The target is a peptidylprolyl isomerase.

Target sequence: MADKIKCSHILVKKQGEALAVQERLKAGEKFGKLAKELSIDGGSAKRDGSLGYFGRGKMVKPFEDAAFRLQVGEVSEPVKSEFGYHVIKRLG

Starting binder: GGGEEEDEITEKQLARLINKLEIRLLDYRENGGYDSREEAFNVLRFYFSHTKAQYKLWLARTGDKKFKKRMIKNRKIFNDLFDLPEDADDDDLS

Every structure and binding effect here is inferred by computation, not observed in an experiment.

## Step 1: L17, R45, H50

Basically, editing the binder with L17→I, R45→H and H50→K pushes predicted binding upward. In helix 2, K50 keeps the histidine's contacts, adds a salt bridge to target D41 and a hydrogen bond to target H9, and reaches target H86. R45 sits near the like-charged target R47, whereas H45 rests against target G43. I17, in helix 1, still touches target E82 and F83. Better charge matching plausibly explains the gain, and this design becomes the reference.

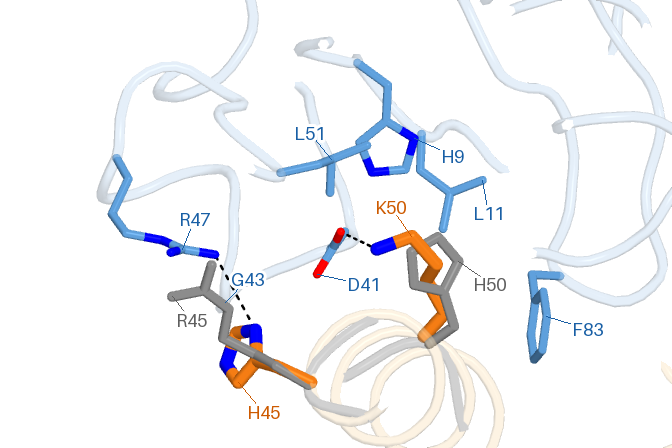
H50→K and R45→H near target H9, D41, G43 and R47, with old side chains gray, new ones orange and target residues blue. Here and below, any dashes link polar atoms that lie close in one sampled model; the text counts only contacts that most of the models share.

## Step 2: F41, V43, F46

Judged against the reference, the F41→W, V43→I, F46→Y variant's predicted hold is far looser. It has no reliable docking position. In the reference, F41 makes no lasting contact, V43 touches target K58 and M59, and F46 sits among target L51, M59, V60 and F63. That greasy pocket may not welcome a hydroxyl.

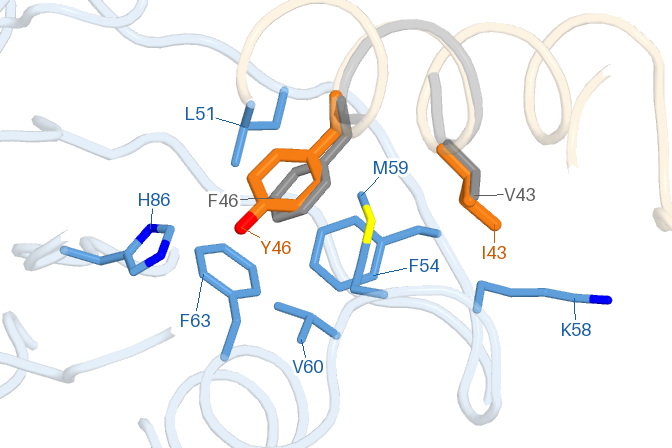
F46→Y and V43→I overlaid on the reference pose, near target L51, M59 and F63.

## Step 3: G33, F46, Y47

What is modeled here is G33→H, F46→I and Y47→K, and it appears to impair binding severely. The binder's placement becomes uncertain. Y47 normally hydrogen-bonds to the backbone of target K58 and V60, while loop residue G33 bonds to target K58 through its own backbone. Losing both aromatic rings probably leaves this patch poorly filled.

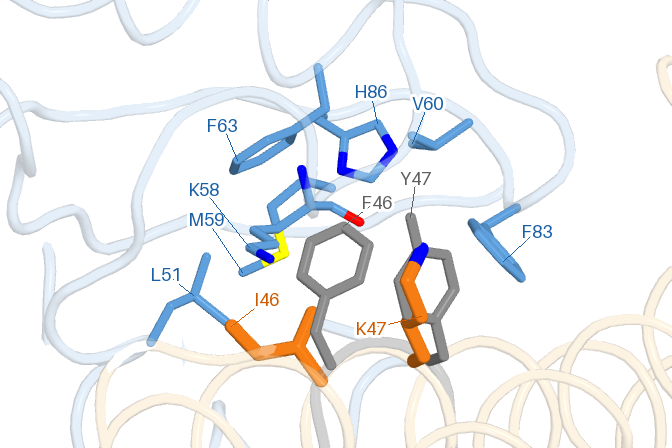
F46→I and Y47→K overlaid on the reference pose, near target K58, M59 and V60.

## Step 4: I17, E39, H45

With I17→Q, E39→M and H45→L, the modeled association deteriorates sharply. No dependable complex emerges. E39, in helix 2, forms a salt bridge with target K4 and a hydrogen bond to the target's G55 backbone. Methionine cannot replace that chemistry, though the other edits may contribute.

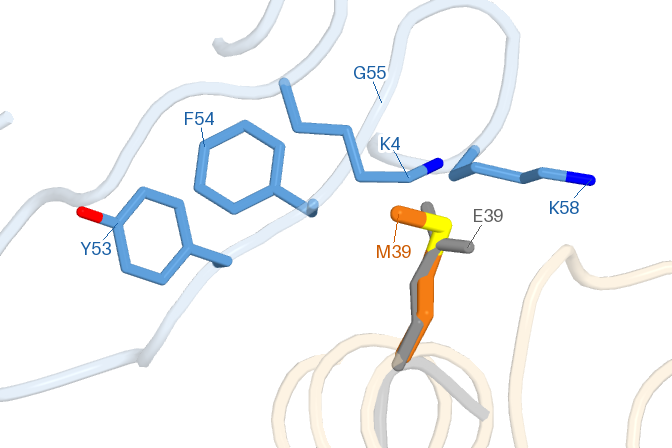
E39→M overlaid on the reference pose, near target K4 and G55.

## Step 5: F46, K50, Q54

Basically, F46→Q, K50→R and Q54→R push predicted binding far downward. The docking is unresolved. Glutamine makes the pocket residue polar, and the arginines add bulk where K50 meets target D41 and Q54 bonds to the target's F83 backbone. Either could be costly.

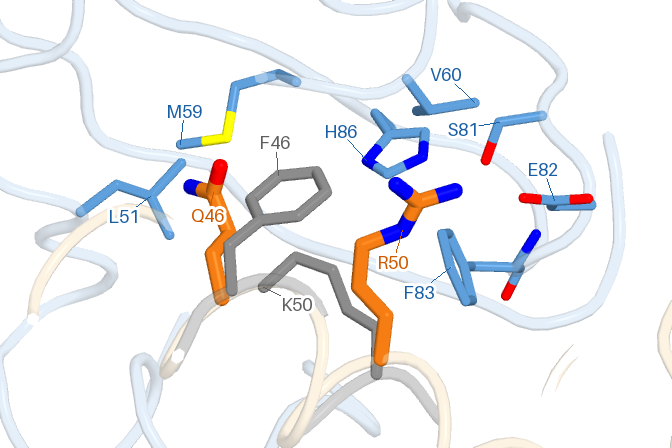
K50→R and F46→Q overlaid on the reference pose, near target M59, F83 and H86.

## Step 6: D35, V43, S49

Against the reference, the D35→M, V43→F, S49→R variant is expected to hold much more loosely. It finds no convincing fit. Methionine cannot keep loop residue D35's salt bridge to target K4. S49 hydrogen-bonds to target D41 and the G43 backbone, and large replacements for it and V43 may crowd helix 2 off the surface.

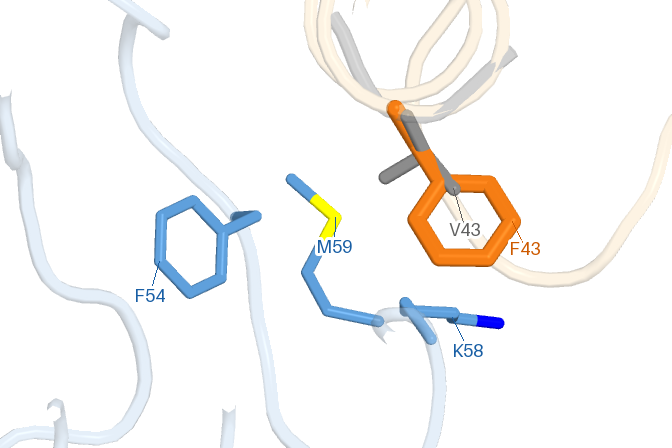
V43→F overlaid on the reference pose, near target F54, K58 and M59.

## Step 7: E8, N42, Y47

Modeling E8→F, N42→Y and Y47→F suggests badly impaired binding. F8 still touches target K13, but without the salt bridge. Y42 lies along target L51, G52 and Y53, giving up the asparagine's bond to the Y53 backbone. F47 loses the bonds to the target's K58 and V60 backbone. Nonpolar contact apparently cannot repay these polar losses.

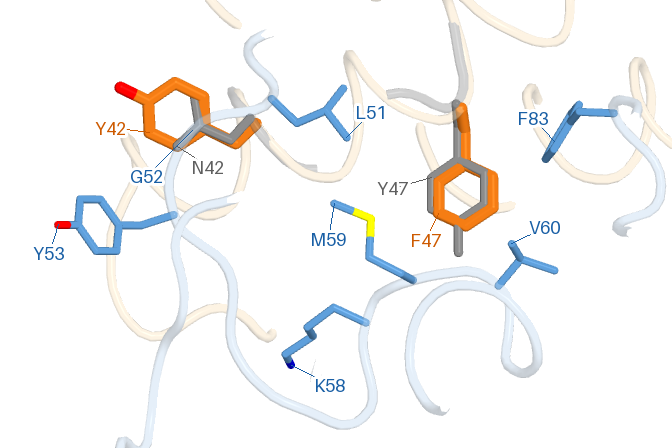
Y47→F and N42→Y near target G52, Y53, K58 and V60.

## Step 8: D35, F46, L57

With D35→N, F46→L and L57→F, predicted association falls steeply. The binding geometry is uncertain. Asparagine removes a charge facing target K4, and phenylalanine adds bulk beside target K13. Leucine keeps position 46 hydrophobic but may underfill the pocket.

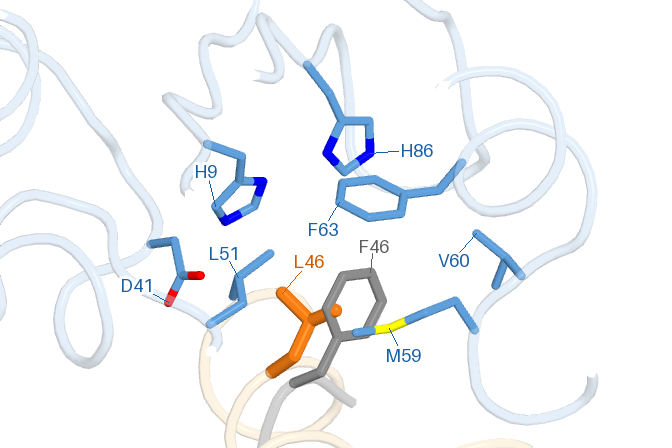
F46→L near target L51, M59, V60 and F63.

## Step 9: N42, F46, S49

Basically, N42→H, F46→S and S49→A send computed binding far downward. No trustworthy arrangement remains. Serine probably leaves the hydrophobic pocket largely empty, and alanine lacks the hydroxyl that S49 offers target D41.

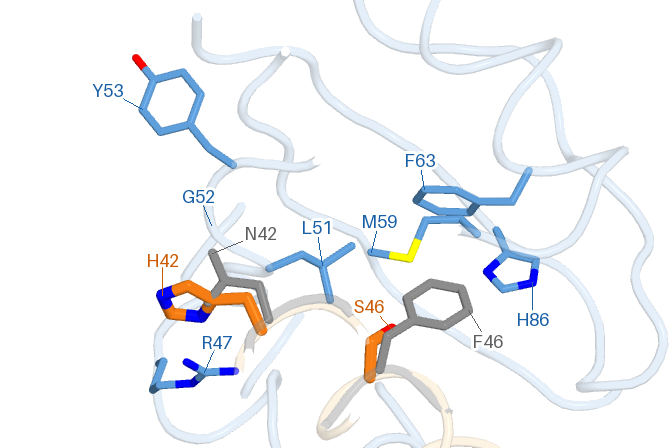
F46→S and N42→H overlaid on the reference pose, near target L51, Y53 and F63.

## Step 10: D7, S49, A53

Judged against the reference, the D7→E, S49→G, A53→I variant has a far weaker predicted grip. E7 drops the aspartate's hydrogen bond to target Y85, and G49 drops those to target D41 and G43. I53 touches target D41 as well as I40, and F46 gains target H86. However, H45 leaves target G43, and K50 loses target H86 and its bond to H9, suggesting a disturbed polar network.

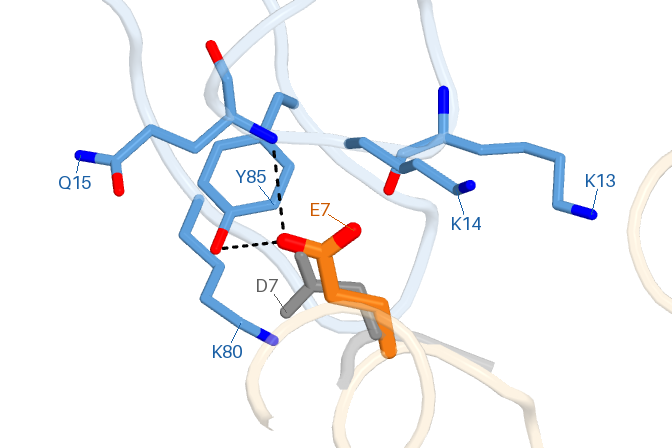
D7→E near target K13, K14 and Y85.

## Step 11: E6, V43, F46

The edits modeled here are E6→K, V43→F and F46→Q, and they appear to harm binding greatly. The complex is poorly defined. E6 only grazes target K14, so the likelier causes are extra bulk against target M59 and a polar group in the pocket.

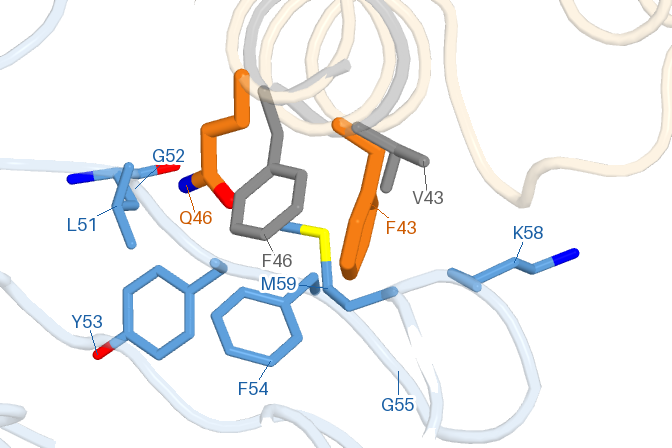
F46→Q and V43→F overlaid on the reference pose, near target L51, F54 and M59.

## Step 12: G33, Y34, F41

With G33→H, Y34→E and F41→E, modeled association worsens dramatically. The binder has no clear seat. G33 and Y34 both contact target K58, and their loop may need glycine's flexibility. F41 has no lasting target contact, so any effect there could come through the binder's fold.

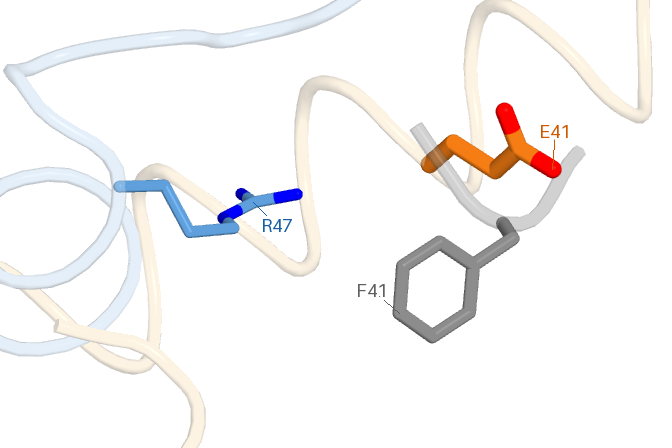
F41→E overlaid on the reference pose, with target R47.

## Step 13: Y34, N42, F46

Basically, Y34→V, N42→D and F46→Y drive predicted binding far downward. Docking is again unreliable. Valine offers target K58 less surface, aspartate lacks the amide that can donate a bond to the target's Y53 backbone, and tyrosine may overfill the pocket.

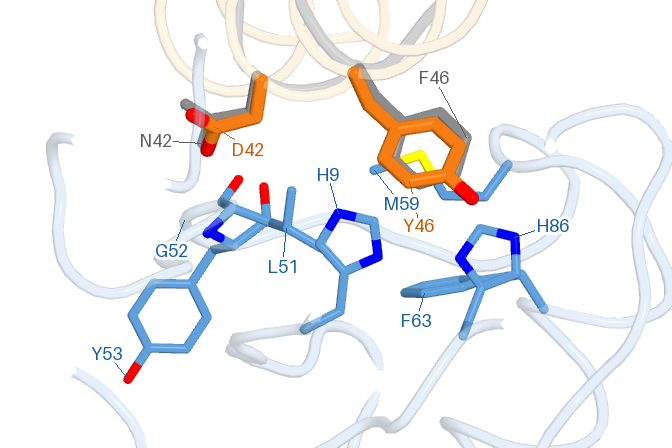
F46→Y and N42→D overlaid on the reference pose, near target Y53, M59 and F63.

## Step 14: I17, E39, S49

Compared with the reference, the I17→Y, E39→K, S49→D variant's computed hold is much looser. No credible placement appears. In the reference geometry, K39 would face target K4 and D49 would face target D41, so charge repulsion is a reasonable suspect.

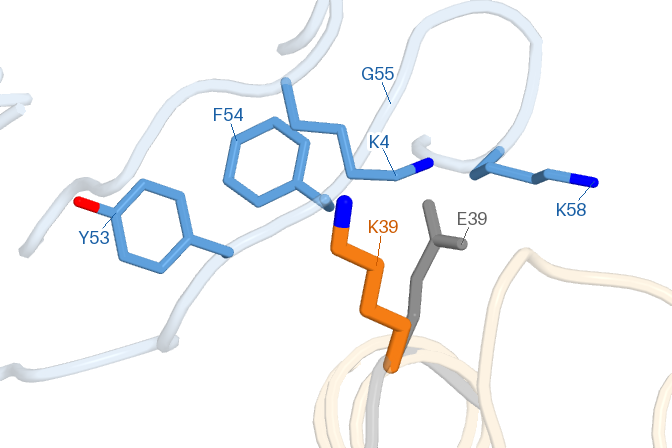
E39→K overlaid on the reference pose, near target K4 and F54.

## Step 15: K20, Y34, L57

What is modeled next is K20→N, Y34→T and L57→K, and binding appears heavily impaired. N20, in helix 1, only brushes target E82, losing the salt bridge. T34 and G33 let go of target K58, which D35 now pairs with. K57 reaches target I40 but puts positive charge beside target K13. The new contacts seem poor compensation.

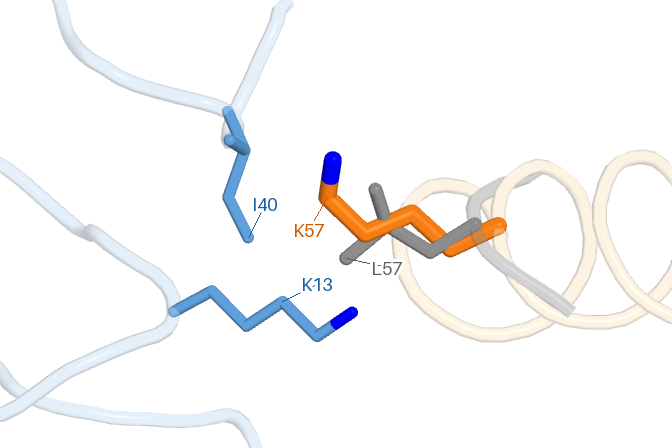
L57→K near target K13 and I40.

## Step 16: H45, S49, T51

With H45→T, S49→K and T51→W, predicted association deteriorates severely. The fit cannot be established. Lysine could in principle pair with target D41, but serine's spot may be too tight for it. Tryptophan also adds considerable bulk where T51 just skims target F83.

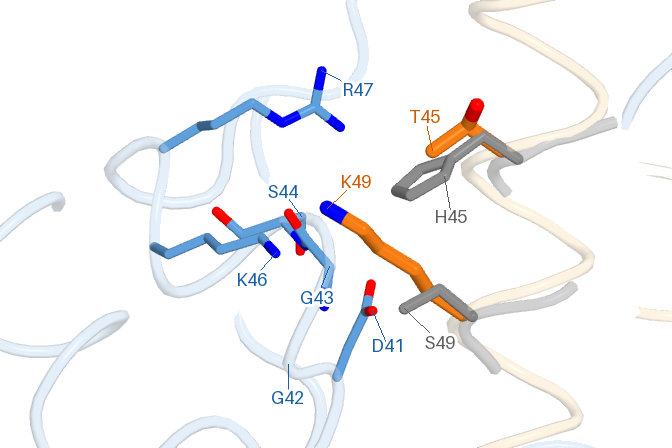
S49→K and H45→T overlaid on the reference pose, near target D41, G43 and R47.

## Step 17: D35, E39, Q54

Basically, D35→S, E39→F and Q54→M pull expected binding far down. The binder's position is doubtful. Both acidic partners of target K4 disappear, as does the amide facing the target's F83 backbone, which probably removes important anchors.

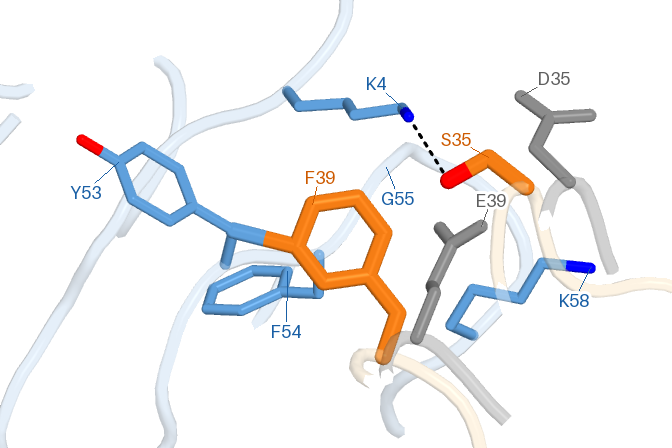
E39→F and D35→S near target K4, F54 and K58.

## Step 18: Y47, K50, K68

Judged against the reference, the Y47→H, K50→T, K68→L variant's predicted hold is firmer. H47 keeps the bond to the target's K58 backbone and touches M59, but releases V60 and F83. T50 touches target L11, D41 and F83, without the lysine's salt bridge or hydrogen bond. Position 68, in helix 3, stays off the interface.

Elsewhere, R16 gains a salt bridge to target E82, N42 reaches target L51, and F46 trades target V60 for H9. Smaller side chains may let the helix settle differently, but the contacts do not clearly explain the gain. This design becomes the reference.

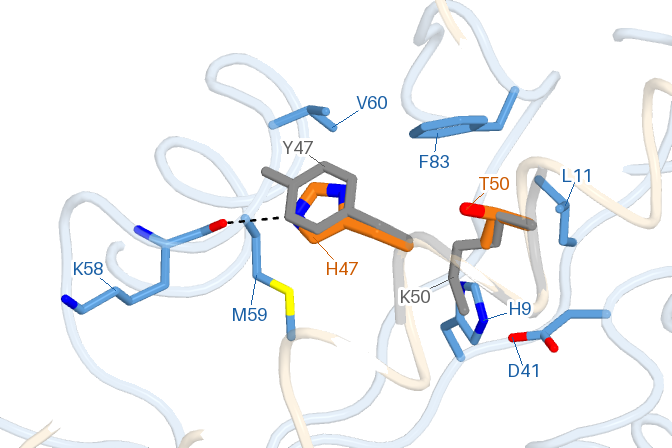
K50→T and Y47→H near target L11, D41, K58 and M59.

## Step 19: I17, D35, F46

Modeling I17→S, D35→G and F46→G indicates much weaker binding than the new reference. No well-defined complex results. The edits strip side chains that meet target F83, K4 and the hydrophobic pocket, and glycine may also destabilize helix 2.

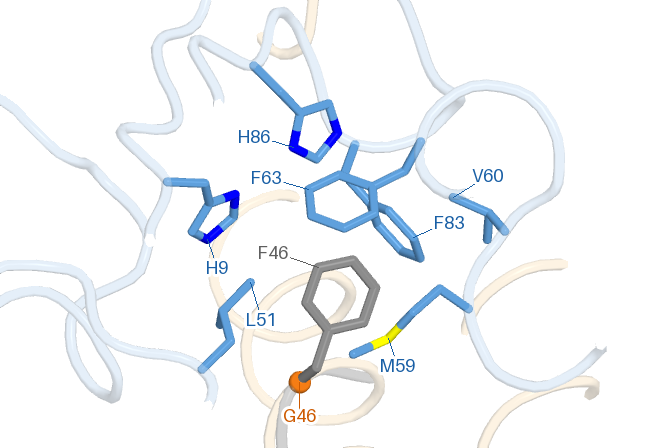
F46→G overlaid on the reference pose, near target H9, L51, M59 and F63.

## What the predictions favor

The best design comes from step 18 and carries L17→I, R45→H, Y47→H, H50→T and K68→L. It is predicted to bind far better than the start, with a confidently modeled interface.

Final binder: GGGEEEDEITEKQLARIINKLEIRLLDYRENGGYDSREEAFNVLHFHFSTTKAQYKLWLARTGDKKFLKRMIKNRKIFNDLFDLPEDADDDDLS

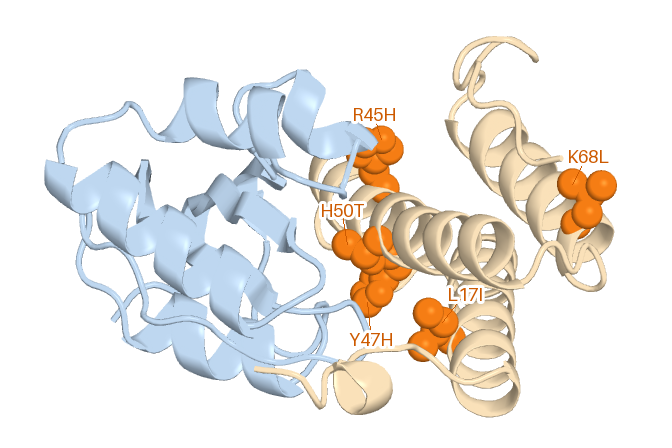
The final complex, with the target pale blue, the binder pale orange and changed side chains as orange spheres.

Since the edits always come in groups, each positional preference is an inference. The predictions favor an interface built on helix 2, with F46 filling the pocket around target L51, M59 and F63 and a compact V43 beside it. Every variant replacing F46 fares far worse.

Around that core, they favor polar anchors: acidic D35 and E39 for target K4, a small hydroxyl at 49 for target D41 and G43, and hydrogen bonds from N42, H47 and Q54 to the target's backbone. Position 50 accommodates lysine or threonine, so its salt bridge looks optional. At the edges, they favor keeping G33 and Y34 against target K58, an aliphatic residue at 17 near target F83, and basic R16 and K20 facing target E82.

Avoid placing like charges together, adding bulk at 43 or 49, and trading polar anchors for hydrophobic contact alone.